# Shaping a minibinder for a Big-1 domain-containing protein

The surface covered by the binder consists mainly of exposed β-strands on a Big-1 domain-containing protein from a Gemmatimonadota bacterium. It offers backbone edges for hydrogen bonding, hydrophobic patches and a row of charged side chains.

Target sequence: MGTAKAGCCCRAQPTVNSVHGDLIHGEKGVHRTMIRARAEVGWRRSVAVGISVLALVGCTLTTDAPRPHILGYISGDLQTAAAGTALADPLTVIVIDQYGNALSNVTVNWAVVSGGGTLSAPATPSDLNGVAQVTYTAGPTAGSATITATVAGVGTLTFTATIT

Starting minibinder, 92 residues: QSARLDIELALENGKLEELSIRAEAENPSANSLFLISREDLFKLIKEILKKEGFSVSESEFEKALKKRKRNYFLAKDKNGEEYVAIRLQKRQ

Here is the predicted structure of the unmutated complex.
């Protein structure tokens, strides 16, 4: 039965355990409400007469080697820099494997798509925390710059910088 | 064996403005993440708000999701499916 607690790869709808709302009143006629909820994540139960195909197919019970699966934004998007100067923060991504774990030693390819400027390297590997980063220095022309991070077999993320 | 999500939603005049999520597990492995598809997170947020007498549109959810990124980050898989990823913290 594919219900072994290897459900780290099996996504199930969270079950809401509690909800509590607090009205936080603004004196200028603005009504603010803070809602706090706690949810637990489990897998869906099989239907009464059998196991859900989605639950069985969605479980990662194999011994397949970790591979790049998901590419995430960590930081460095939507920064502003004066022409000719480096962004304050490096462009930073995380590589995630099919089991939901950060994956090290994956090459991330960086490219300036528009707006000019330079990168500290054309490719950087993910570290032990799955993190890869690059420094971008703005070109001479004010406007918008677009930089991409690409991992083969996974896809591309886009960063935007404003050059002043 | 399960992840616990602590979710905070801030509304102004009944309109969702901010979203914060923390995720905890009892024994998380190093660098483990809680991943939830954007669609499934939206369903969860709708359920929570409905219990308190509120509704939320997909556009309001998208705006709130993109406005606050401190507790989570956005990610994509090879098929272009969008996820919200949250670092798992140790419960306790």
């Amino acid at each position: 039965m594919g219900t072994a607690k290897a459900g780290c790869c099996c996504r199930a709808q969270p079950t809401v355990n509690s909800v509590h709302g607090d009205l936080i009143h603004g004196e200028k006629g603005v009504h603010r409400t803070m809602i706090r909820a706690r949810a637990e994540v489990g897998w869906r139960r099989s239907v009464a007469v059998g196991i859900s195909v989605l639950a069985l197919v969605g479980c990662t019970l194999t011994t397949d080697a970790p591979r790049p699966h998901i590419l995430g934004y960590i930081s460095g998007d939507l920064q502003t820099a004066a022409a000719g100067t480096a962004l304050a923060d490096p462009l930073t991504v995380i590589v995630i494997d099919q089991y939901g774990n950060a994956l090290s030693n994956v090459t991330v390819n960086w490219a300036v798509v528009s707006g000019g400027g330079t990168l500290s390297a054309p490719a950087t590997p993910s570290d032990l925390n799955g993190v890869a980063q690059v420094t971008y220095t703005a070109g001479p022309t004010a406007g918008s710059a677009t930089i991409t991070a690409t991992v083969a077999g996974v896809g591309t993320l886009t960063f935007t910088a404003t050059i002043t | 064996q399960s992840a616990r999500l602590d979710i905070e939603l801030a509304l102004e005049n009944g309109k969702l403005e901010e979203l914060s999520i923390r995720a905890e597990a009892e024994n998380p492995s190093a660098n483990s993440l809680f991943l939830i598809s954007r669609e499934d997170l939206f369903k969860l947020i709708k359920e929570i708000l409905k219990k308190e007498g509120f509704s939320v549109s997909e556009s309001e959810f998208e705006k709130a999701l993109k406005k606050r990124k401190r507790n989570y980050f956005l990610a994509k898989d090879k098929n272009g499916e969008e996820y919200v990823a949250i670092r798992l913290q140790k419960r306790q």

The binder's first strand pairs with the target from His31 to Val41, and its first helix rests against target Pro14, Val16 and Val19. Its third and fourth strands meet a patch around target Ile70, Ile94 and Ile96.

All structures and binding outcomes here are computed, not measured. Each variant is built on and compared with the template, meaning the best design so far. Replacements always refer to binder residues.

## Lys76Ile

Lys76Ile is predicted to be deleterious. In the fourth strand, isoleucine keeps the backbone hydrogen bond to target Leu71 and adds contact with target Gly155, Thr156 and Leu157. Elsewhere, binder Asn31 and Ser32 lose their hydrogen bonds to target Ala102 and Asn101, which may outweigh the local gain. The starting design remains the template.

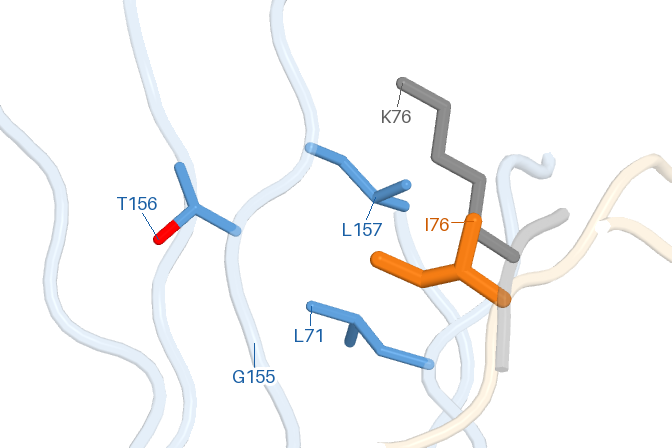
Lys76Ile beside target Leu71, Gly155, Thr156 and Leu157, with the old side chain gray, the new one orange and target residues blue. Throughout, dashed lines are the polar contacts of just the one model drawn; some don't hold up in repeat predictions, and the text doesn't count them.

## Leu33Phe

With Leu33Phe, predicted binding is improved. Leucine in the third strand touches target Ile96, whereas phenylalanine reaches Ile94 as well and preserves the backbone bond to target Gly100. The larger ring probably covers this hydrophobic patch more fully. Binder Asp40 also gains contact with target Gln13, although binder Ser32 loses its bond to target Asn101. This variant becomes the template.

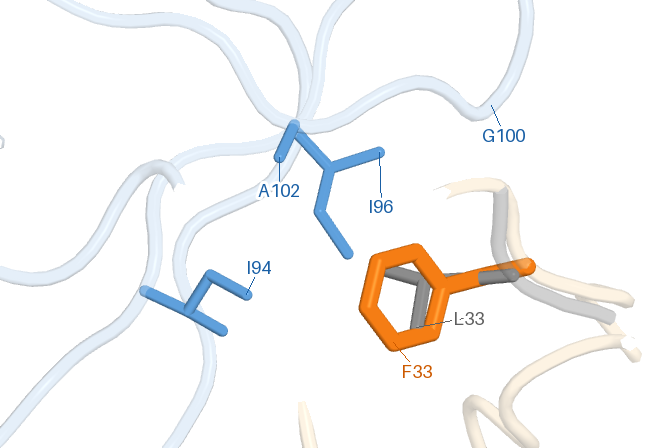
Leu33Phe with target Ile94, Ile96, Gly100 and Ala102.

## Leu35Phe

Leu35Phe scores below the template and is discarded. Both side chains, further along the third strand, touch target Ile70 and Ile96. Binder Gln1 picks up target Trp43, but binder Tyr83 loses target Ile70 and binder Asp40 loses target Gln13. The extra bulk may disturb the surrounding fit without finding a new partner.

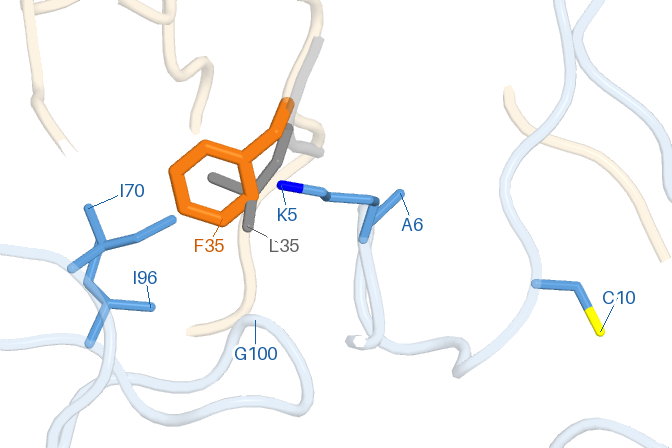
Leu35Phe with target residues including Ile70, Ile96 and Gly100.

## Asp6Trp

Asp6Trp is predicted to be strongly deleterious and is dropped. Aspartate in the first strand forms a salt bridge with target Arg38. Tryptophan finds no lasting contact, and the binder adopts a different pose. The charge pair may help position the strand, though the loss of charge cannot be separated from the arrival of a bulky ring.

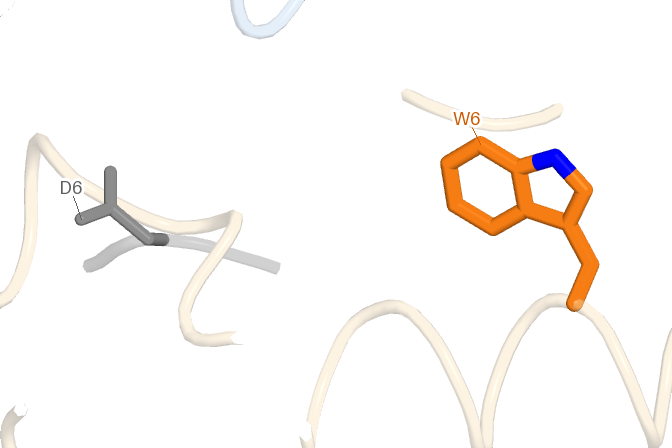
Asp6Trp, with the old binder laid onto the new pose and no target residue near enough to draw.

## Asn13Asp and Lys51Gln

Together, Asn13Asp and Lys51Gln leave predicted binding essentially unchanged. Just past the first strand, aspartate retains asparagine's hydrogen bonds to the backbone of target His31 but loses contact with target Val30. In the helix, glutamine keeps target Val19 and gives up Val16. These lost contacts seem to matter little, and the template stays.

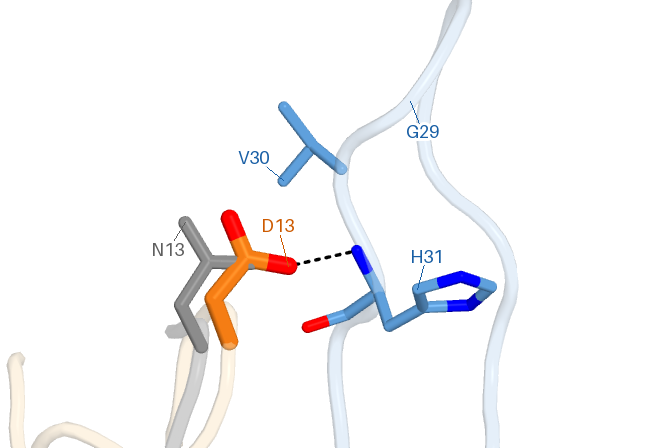
Asn13Asp near target Gly29, Val30 and His31.

## Ala3Val and Lys76Ile

The combination of Ala3Val and Lys76Ile ranks higher and becomes the template. Valine, a residue well suited to β-strands, keeps alanine's backbone bond to target Val41. Lys76 here already touches target Leu157, and isoleucine extends that contact to Gly155 and Thr156 while still pairing with target Leu71. Binder Arg91 also regains a salt bridge with target Glu40.

Lys76Ile alone lowered the ranking of the starting design, but now both Val3 and Phe33 accompany it. The gain could come from valine or from isoleucine in its new setting, so neither can take the credit alone.

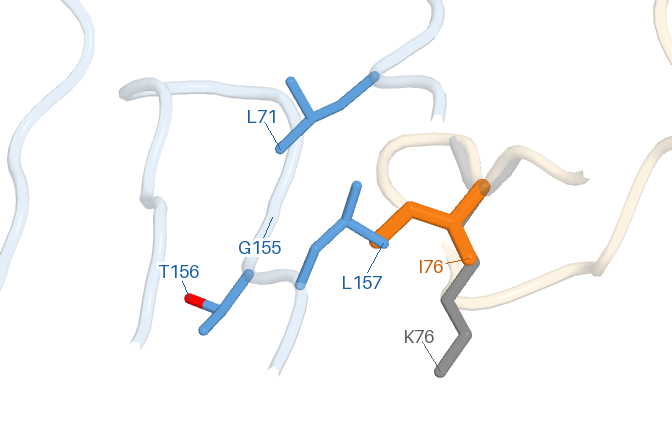
Lys76Ile with target Leu71, Gly155, Thr156 and Leu157.

## Ile7Phe

Ile7Phe is predicted to be neutral. The first-strand backbone bond to target Ala37 persists, and the ring now also leans against that residue. Meanwhile, binder Leu5 and Ile36 lose target Pro14, and binder Glu47 loses target Val16. The gain and losses may cancel, and Ile7 is retained.

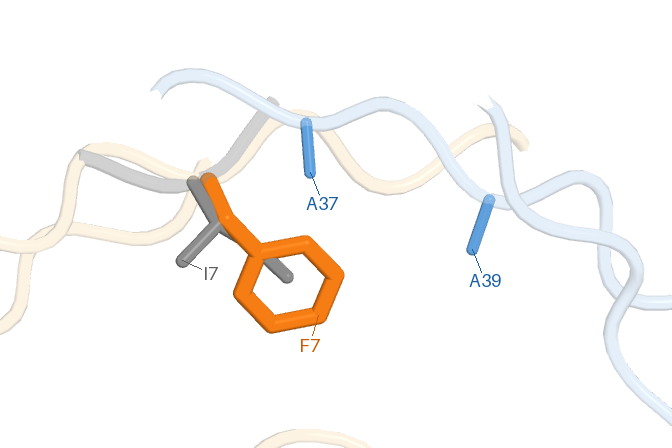
Ile7Phe next to target Ala37 and Ala39.

## Phe73Ile and Ala75Met

Phe73Ile with Ala75Met scores far below the template, and neither is kept. In the fourth strand, Phe73 lies across target Gly72, Ile74, Ile94 and Ile96, and isoleucine no longer reaches Ile96. Ala75 only grazes target Ile70, Leu71 and Gly72, while methionine presses against these and Ile96.

Binder Ile76 also loses target Gly155 and Thr156. Removing the ring, crowding the strand with methionine, or both could be responsible.

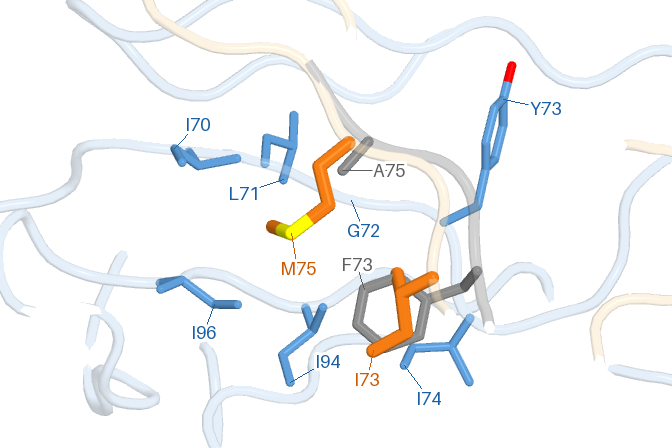
Phe73Ile and Ala75Met with target residues including Ile70, Gly72, Ile74, Ile94 and Ile96.

## Lys51Met

Predicted binding is about the same with Lys51Met, so lysine stays. Both residues reach from the helix to target Val16 and Val19. Lysine's hydrocarbon stem probably already provides the nonpolar contact that methionine offers.

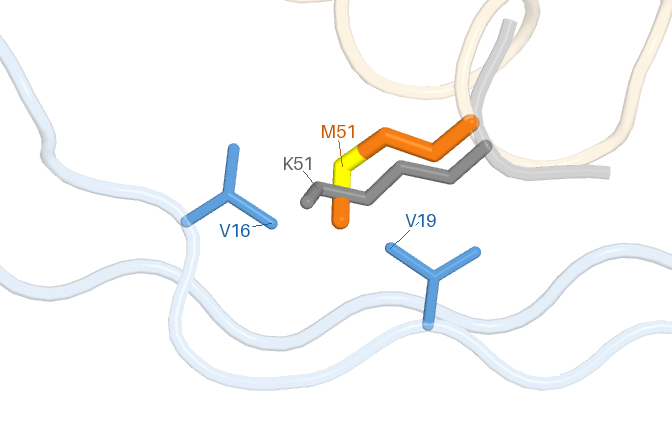
Lys51Met against target Val16 and Val19.

## Ser2Ala and Glu12Asp

Ser2Ala plus Glu12Asp ranks level with the template and is not adopted. Position 2 only brushes the target near Val41 with either side chain. At the far end of the first strand, the shorter acid keeps both the contact with target Val30 and the salt bridge to target Arg32, suggesting that either length serves. Binder Arg91 loses its bridge to target Glu40 at no evident net cost.

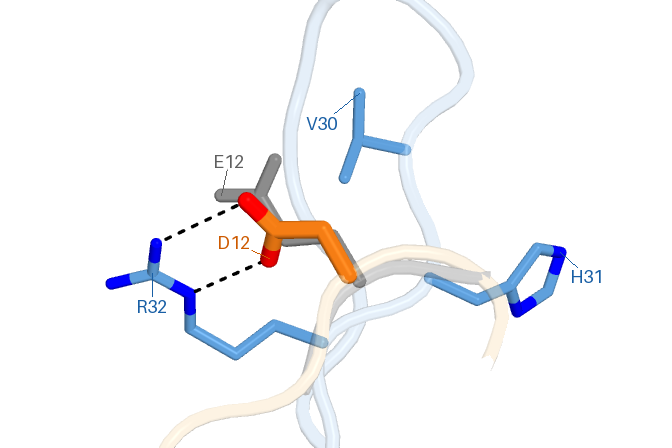
Glu12Asp with target Val30, His31 and Arg32.

## Glu52Gln

Glu52Gln makes no clear difference to predicted binding. This helix position touches target Val19 and Ile35 either way, and the amide adds a hydrogen bond to the backbone of target Gly21. Neither that bond nor the original charge appears decisive, and Glu52 remains.

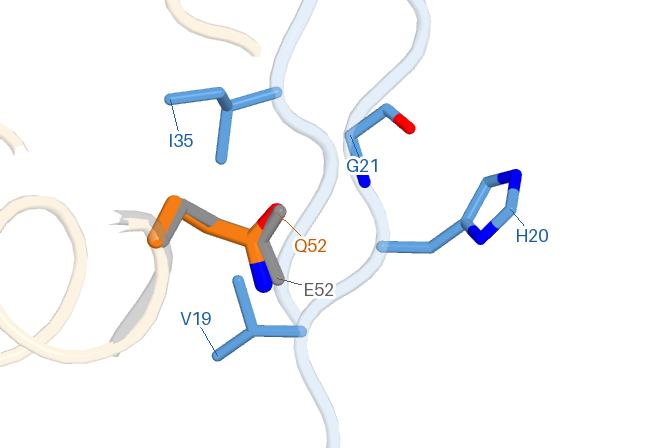
Glu52Gln among target Val19, His20, Gly21 and Ile35.

## Leu35Phe with Val3 and Ile76 present

On the current template, Leu35Phe ranks lower and is again discarded. Leucine here touches target Ile70, and phenylalanine adds Ile96 with no contact lost elsewhere. The contacts do not explain the decline, but leucine is now favored in both backgrounds.

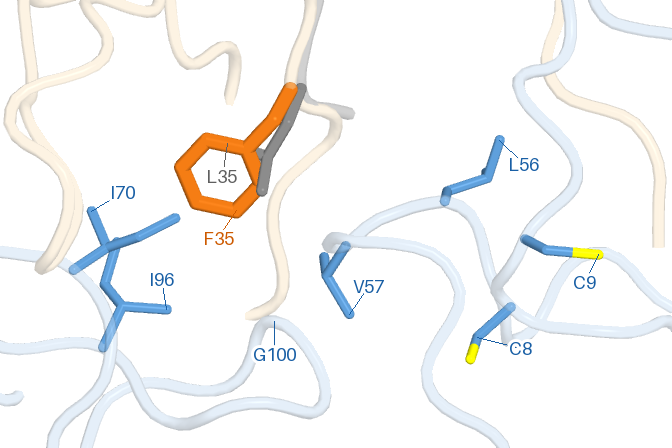
Leu35Phe with target residues including Leu56, Val57, Ile70 and Ile96.

## Ser2Val and Arg4Ala

Ser2Val and Arg4Ala are jointly predicted to be neutral, and the template stands. Valine makes firmer contact with target Glu40 than serine does. In the first strand, alanine gives up most of arginine's contact with target Arg38 and Glu40, but also removes a positive charge close to Arg38. Binder Arg91 loses its salt bridge too, so opposing effects may balance.

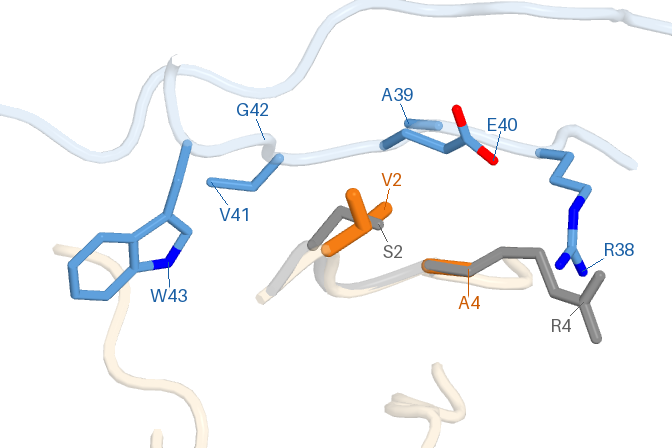
Ser2Val and Arg4Ala along the target stretch from Arg38 to Trp43.

## Arg4Phe and Phe54Leu

Arg4Phe with Phe54Leu scores about the same as the template and is set aside. Phenylalanine maintains contact with target Arg38 and Glu40 without arginine's charge. In the loop after the helix, leucine keeps target Ile35 but loses Thr33.

Nearby charges rearrange: binder Glu24 forms a salt bridge with target Arg38, while binder Arg91 leaves target Glu40 and approaches Arg38. One like-charge encounter thus gives way to another, perhaps limiting any benefit.

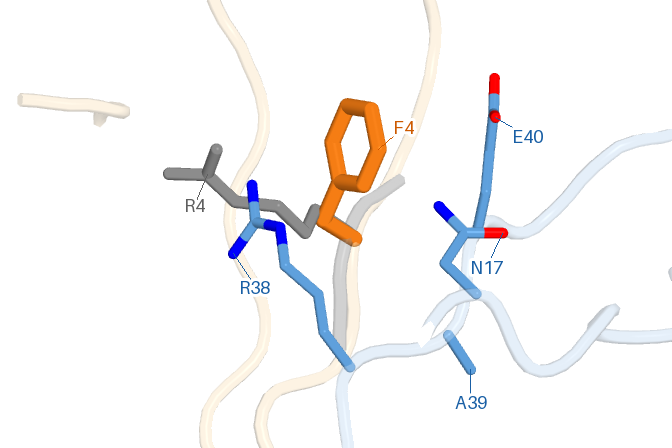
Arg4Phe with target Asn17, Arg38, Ala39 and Glu40.

## Leu11Met

Leu11Met leaves predicted binding unchanged and is not carried forward. Methionine loses leucine's contact with target Ile35 but preserves the backbone bond to target Thr33. Strand pairing may matter more here than the exact hydrophobic side chain.

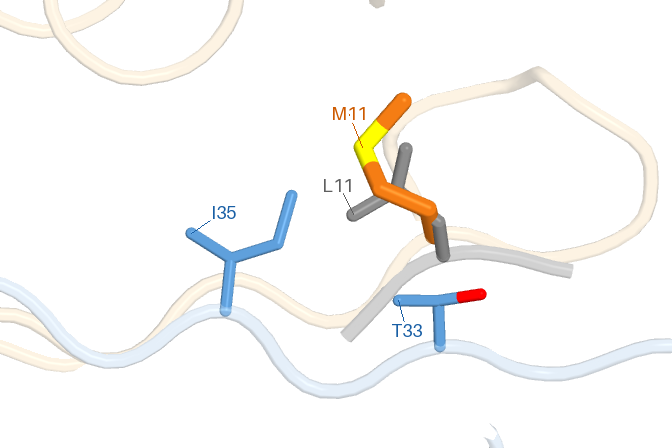
Leu11Met beside target Thr33 and Ile35.

## Ala30Gln

Ala30Gln is neutral in the predictions, and alanine is kept. This loop residue only skims target Asn101, and glutamine makes no persistent contact, as fits a position at the margin of the interface.

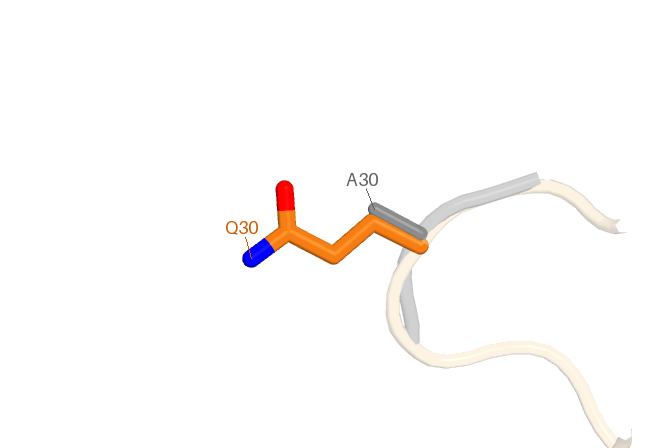
Ala30Gln, with no target residue close enough to be drawn.

## What this target wants from a binder

The best design carries Ala3Val, Leu33Phe and Lys76Ile. It ranks far higher than the starting design, and its interface is predicted with confidence.

Final sequence: QSVRLDIELALENGKLEELSIRAEAENPSANSFFLISREDLFKLIKEILKKEGFSVSESEFEKALKKRKRNYFLAIDKNGEEYVAIRLQKRQ

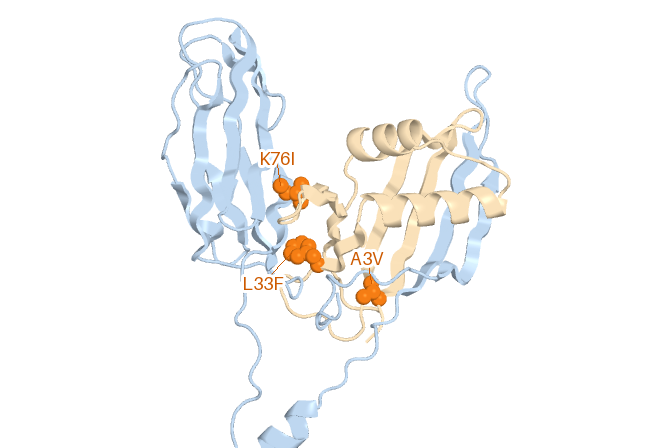
The final complex, with the target pale blue, the binder pale orange and side chains that differ from the start as orange spheres.

The predictions favor a binder built around strand pairing. Odd-numbered binder positions 3 to 13 bond to the target backbone from Val41 to His31, while binder positions 33, 74 and 76 pair with target Gly100, Tyr73 and Leu71. Acidic side chains at binder positions 6, 8 and 12 complement target Arg38, Arg36 and Arg32. Asp6 looks worth preserving, and position 12 appears to accept either acid.

The hydrophobic patch is more selective. The modelled interface favors phenylalanine at binder position 33 over target Ile94 and Ile96, the Phe73 and Ala75 pair left intact, and leucine at 35 beside target Ile70. Val3 and Ile76 are favored as a pair in the presence of Phe33.

The helix covers target Pro14, Val16 and Val19 with nonpolar surface, which the stems of long polar residues can help supply. Binder positions 2, 4, 7, 11, 13, 30, 51, 52 and 54 tolerate the replacements tried, some only tested in pairs, without predicted gain. The predictions argue against tryptophan at 6, phenylalanine at 35, Ile73 combined with Met75, and Ile76 alone in the starting design.